Working through nanobody mutations against a KTSC domain

A phenylalanine sits on a helix of the target, a bacterial KTSC domain-containing protein, in a site that also takes in a strand and nearby loops. Every structure and binding outcome here is a computational prediction, and none comes from an assay.

Target: MEFPRSSVIKSADYDPEARTLDVTFRTDRRYTYFGVPDHVFDALVTASSAGEYFNTHIRDHYESERH

Starting nanobody (VHH): QLQLVESGGGLVQAGGSLRLSCTASGRTYAQGWFRQGPGKEREFVASIFILLGLTYYADSVKGRFTISRDNAKNTLYLQMNSLKSEDTAVYYCAKLKVSFSESRSKSLESANVWGKGTRVTVSS

Numbering is sequential along each chain, with no antibody scheme. Every mutation is made in the binder, on the best design so far, called the incumbent.

Problem. Binder Lys95 forms a salt bridge with target Asp13. Does p.Lys95Tyr hold the target more firmly than the starting design?

Solution. No, far less firmly in the prediction, and no reliable binding arrangement emerges. Neutral, bulky tyrosine probably cannot replace the charge pair. Lys95 stays.

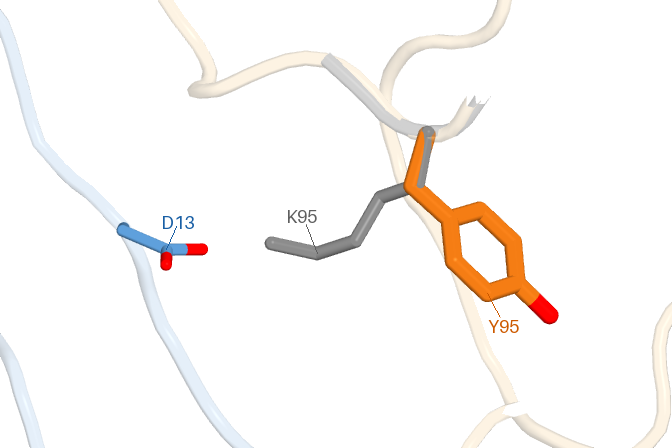
p.Lys95Tyr overlaid on the earlier pose near target Asp13, with the old side chain gray, the new one orange and target residues blue. Dashes in these pictures mark polar contacts in a single prediction; the text follows the consensus of the predictions, so the two can differ.

Problem. Binder Arg104 rests against target Lys10 and near target Arg26, both also positive. Could you check whether p.Arg104Asp gives the target a stronger partner?

Solution. Yes, a stronger predicted partner. Asp104 forms a salt bridge with target Arg26, though relief from charge repulsion may matter more than the bridge. This mutant becomes the incumbent.

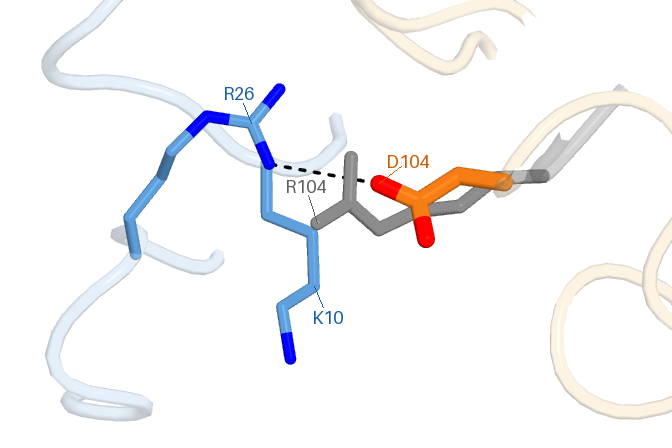
p.Arg104Asp beside target Lys10 and Arg26.

Problem. Binder Gln31 has no lasting contact with the target. Can you order p.Gln31Met without losing binding?

Solution. Yes, binding is expected to hold steady. Methionine does not engage the target either, and the incumbent keeps Gln31.

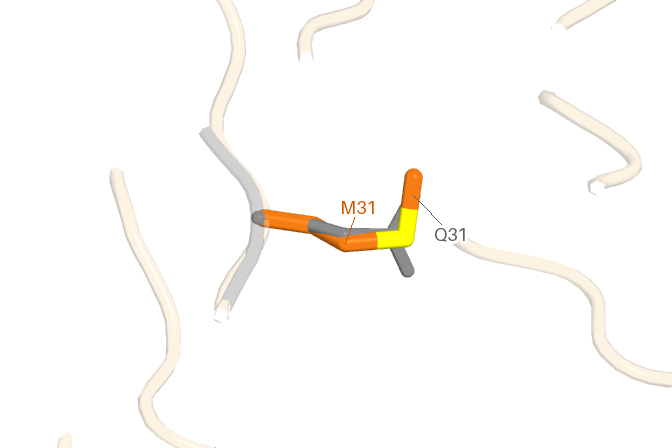
p.Gln31Met, with no target residue close enough to draw.

Problem. Say we engineer p.Asp104Lys, replacing the partner of target Arg26. Gain, loss or no real change?

Solution. A predicted loss. Lys104 finds no stable contact, and binder Phe100 loses a backbone hydrogen bond to target Arg26. New contacts elsewhere, including a salt bridge from binder Glu102 to target Arg5, do not compensate. Renewed repulsion is the likely cause. Asp104 stays.

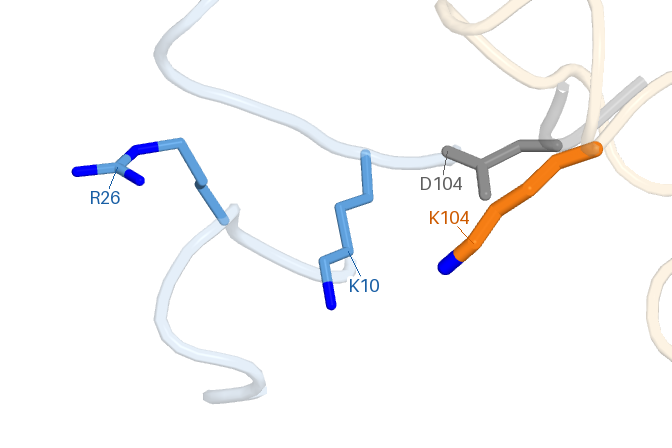
p.Asp104Lys beside target Lys10 and Arg26.

Problem. Binder Tyr29 nestles against target Tyr14, Pro16 and Phe41. Do you think p.Tyr29Met binds more firmly than the incumbent?

Solution. No, it is predicted to bind far less firmly, and it cannot be placed on the target with confidence. These three rings probably suit a flat aromatic partner better than a flexible chain. Tyr29 stays.

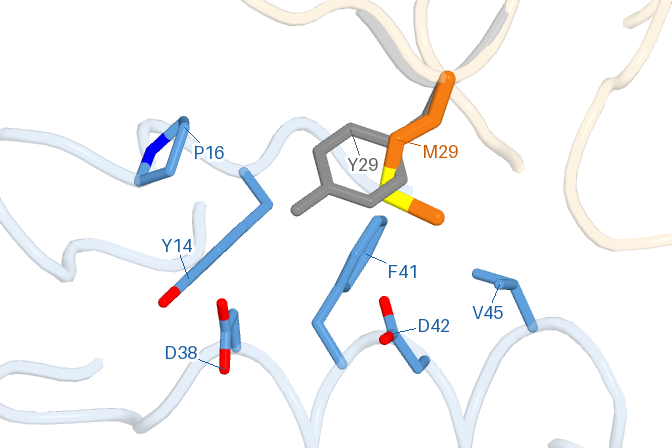
p.Tyr29Met overlaid on the earlier pose, with target residues including Tyr14, Pro16 and Phe41.

Problem. Binder Lys97 lies against target Asp13. Does p.Lys97Asn make a stronger partner?

Solution. No, a much weaker one is predicted, with no dependable model of the complex. Asparagine lacks lysine's reach and positive charge, either of which may matter beside an aspartate. Lys97 stays.

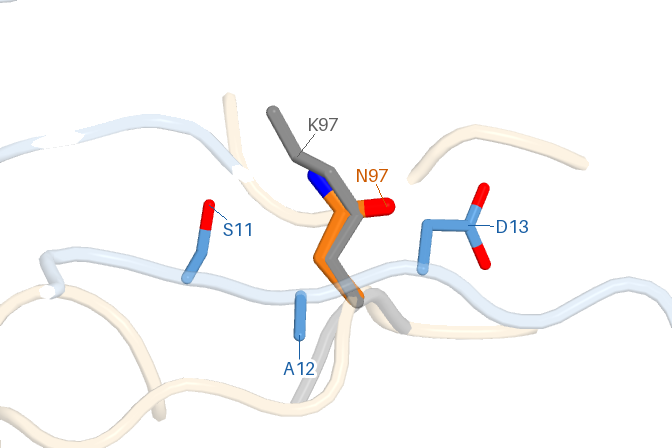
p.Lys97Asn overlaid on the earlier pose near target Ser11, Ala12 and Asp13.

Problem. Binder Leu52 touches target Pro4 and Thr46. Can you order p.Leu52Tyr without worrying about binding?

Solution. Yes, modelled binding stays about level. Tyrosine adds contacts with target Met1 and Val45, including a hydrogen bond to the latter's backbone. Binder Leu51 and Phe100 each lose a contact, which may offset the additions. Leu52 stays.

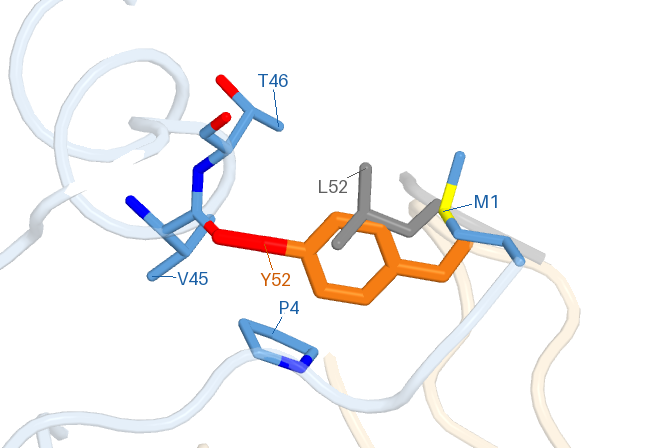
p.Leu52Tyr among target Met1, Pro4, Val45 and Thr46.

Problem. Say we shorten the binder lysine resting on target Asp13 with p.Lys97Thr. Gain, loss or no real change?

Solution. A computed loss. Threonine still touches target Asp13, while binder Phe100 loses contact with target Ala12. Together with the asparagine mutant, this suggests that length or positive charge matters beyond contact alone. Lys97 stays.

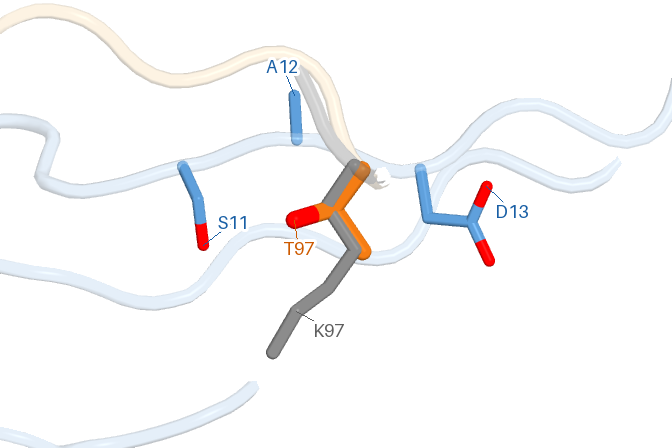
p.Lys97Thr near target Ser11, Ala12 and Asp13.

Problem. Binder Leu96 makes no persistent target contact. Does p.Leu96Gln leave the target bound more firmly?

Solution. Yes, more firmly in the prediction. Gln96 makes no such contact either, but binder Phe49, Lys97 and Asp104 now touch target Val45, Ser11 and Lys10, respectively. The effect may be indirect, through the shape of the binder's loop. The new incumbent carries Gln96 and Asp104.

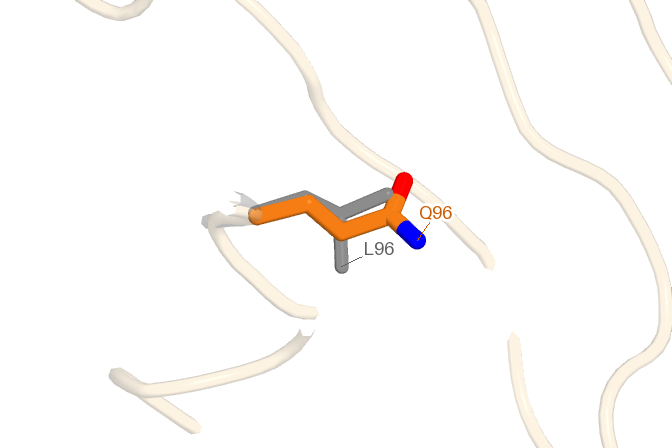
p.Leu96Gln, with no target residue close enough to draw.

Problem. Binder Phe49 leans on target Val45. Could you work out whether p.Phe49Ile makes a stronger partner?

Solution. Yes, a stronger one is predicted. Ile49 only grazes target Arg5 and Val45, but binder Leu51 and Leu52 now reach that valine, and binder Phe100 gains a backbone hydrogen bond with that arginine. Some contacts disappear, including those with target Phe3. The smaller side chain may let its neighbors settle better. Ile49 joins the incumbent.

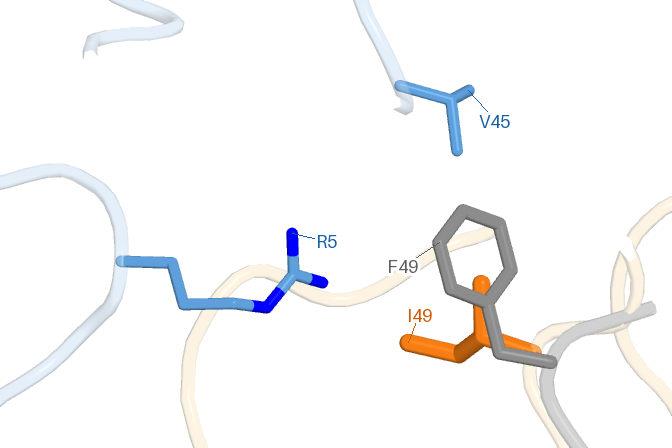
p.Phe49Ile near target Arg5 and Val45.

Problem. Binder Phe100 fits among target Arg5, Ser6, Ile9, Ser11, Ala12 and Ala50, while its backbone hydrogen-bonds to target Arg5, Lys10 and Arg26. Can you order p.Phe100Tyr without losing binding?

Solution. No, predicted binding drops sharply. The binder shifts, Tyr100 holds no consistent contact, and binder Ser101 leaves target Pro4. The pocket probably cannot accommodate the added hydroxyl. Phe100 stays.

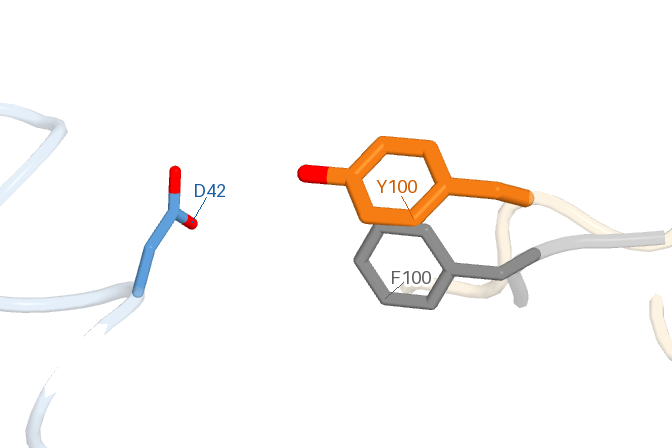
p.Phe100Tyr with target Asp42, the old binder overlaid on the new pose.

Problem. Say we engineer p.Phe100Glu, replacing the same ring beside target Ile9 and Ala50. Gain, loss or no real change?

Solution. A large predicted loss, with no trustworthy placement of the binder. Burying a charge where a nonpolar ring fits is probably costly. The incumbent stands.

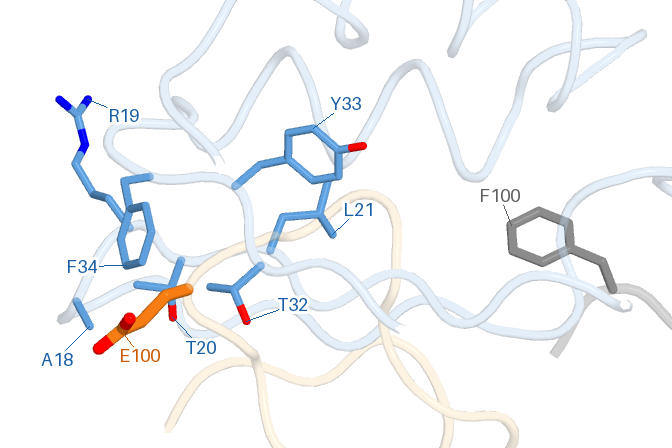
p.Phe100Glu overlaid on the earlier pose, with target residues including Arg19, Leu21, Tyr33 and Phe34.

Problem. Binder Ser99 hydrogen-bonds through its backbone to target Arg5. Would p.Ser99Thr hold the target more firmly?

Solution. No, about as firmly in the model. The bond survives, plausibly because it needs no particular side chain. Binder Leu52 loses contact with target Val45, and binder Phe100 loses hydrogen bonds to target Lys10 and Arg26, so the contacts do not fully explain the tie. Ser99 stays.

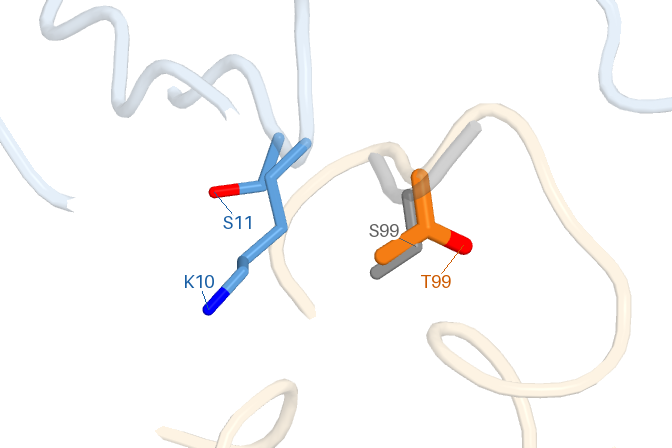
p.Ser99Thr near target Lys10 and Ser11.

Problem. Binder Ser103 hydrogen-bonds to target Glu2 through both backbone and side chain. Does p.Ser103Asp give the target a stronger partner?

Solution. No, an equivalent one is predicted. Asp103 lets go of the target, suggesting that these bonds near the chain's end contribute little. Ser103 stays.

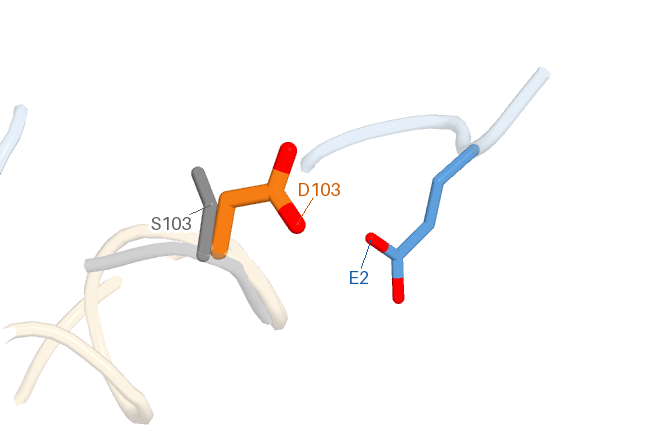
p.Ser103Asp near target Glu2.

Problem. Binder Ser101 hydrogen-bonds to target Glu2 and touches target Pro4. Can you order p.Ser101Leu without sacrificing binding?

Solution. No, binding is expected to fall steeply. Leucine meets target Lys10 instead, binder Phe100 loses its hold on target Arg5, and binder Tyr29 parts from target Pro16. A small polar residue probably helps seat this loop. Ser101 stays.

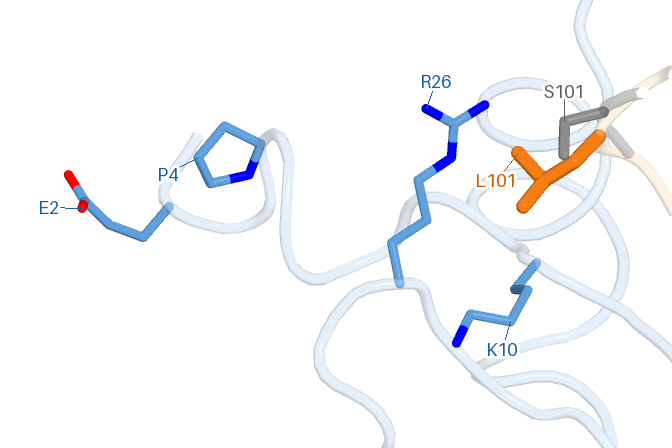
p.Ser101Leu with target Glu2, Pro4, Lys10 and Arg26.

Problem. Binder Asp104 touches target Lys10 and pairs with target Arg26. Say we engineer p.Asp104Ser. Gain, loss or no real change?

Solution. No real change is predicted. Serine merely brushes target Lys10 and forms no salt bridge. Since arginine and lysine both fare worse than aspartate, avoiding positive charge seems to be what counts. Asp104 stays.

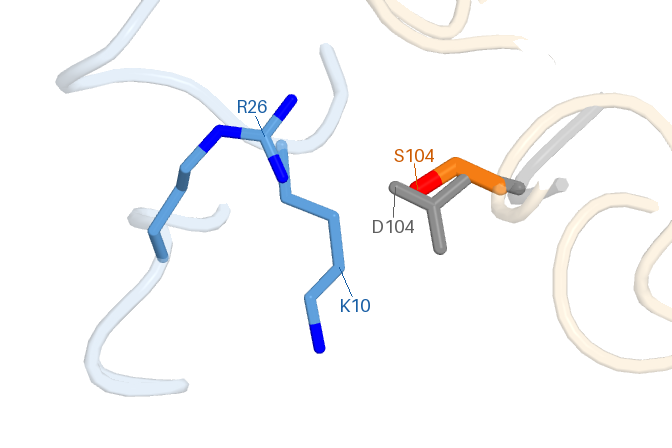
p.Asp104Ser beside target Lys10 and Arg26.

Problem. Binder Leu54 rests on target Arg5. Does p.Leu54Ile leave the target bound more firmly?

Solution. No, about as firmly in the prediction. Isoleucine only skims the arginine, so close packing here probably adds little. Leu54 stays.

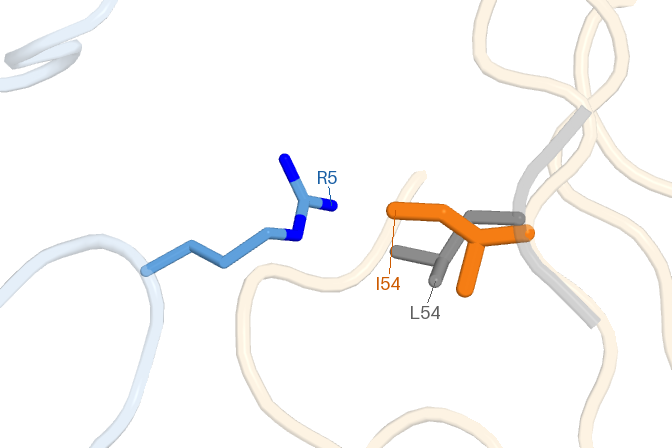
p.Leu54Ile near target Arg5.

Problem. Binder Phe100 fills the pocket that includes target Ile9, Ala12 and Ala50. Could you check whether p.Phe100Thr makes a stronger partner?

Solution. No, a far weaker predicted partner. Threonine touches target Phe3, Ser6 and Ile9 and hydrogen-bonds to target Ile9, Lys10 and Arg26, but it misses both alanines. Polar bonds apparently cannot replace the ring's nonpolar bulk. Phe100 stays.

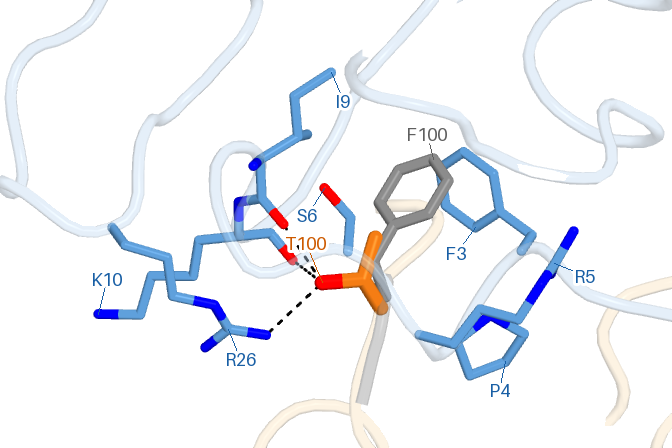
p.Phe100Thr with target residues including Phe3, Ser6, Ile9, Lys10 and Arg26.

The best design in the series carries p.Phe49Ile, p.Leu96Gln and p.Arg104Asp, and is predicted to bind far better than the start.

Final nanobody: QLQLVESGGGLVQAGGSLRLSCTASGRTYAQGWFRQGPGKEREFVASIIILLGLTYYADSVKGRFTISRDNAKNTLYLQMNSLKSEDTAVYYCAKQKVSFSESDSKSLESANVWGKGTRVTVSS

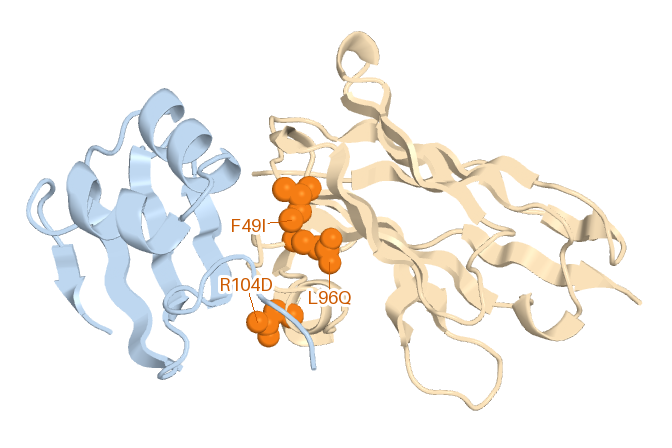
The final complex, with the target pale blue, the binder pale orange and side chains that differ from the start as orange spheres.

The predictions favor a binder with phenylalanine at 100, in the pocket by target Ile9, Ala12 and Ala50, and a small polar serine at 101. They favor an aromatic residue at binder position 29, against target Tyr14, Pro16 and Phe41, and lysines at binder positions 95 and 97, beside target Asp13. Facing target Lys10 and Arg26, binder position 104 does about equally well with aspartate or serine. Binder Ile49 and Gln96 seem to help indirectly, while positions 31, 52, 54, 99 and 103 each tolerate the one substitution tried.

They argue against positive charge at binder position 104, leucine at 101, methionine at 29 and the loss of either lysine. At 100, they disfavor a charge, a small polar side chain and even one extra hydroxyl on the ring.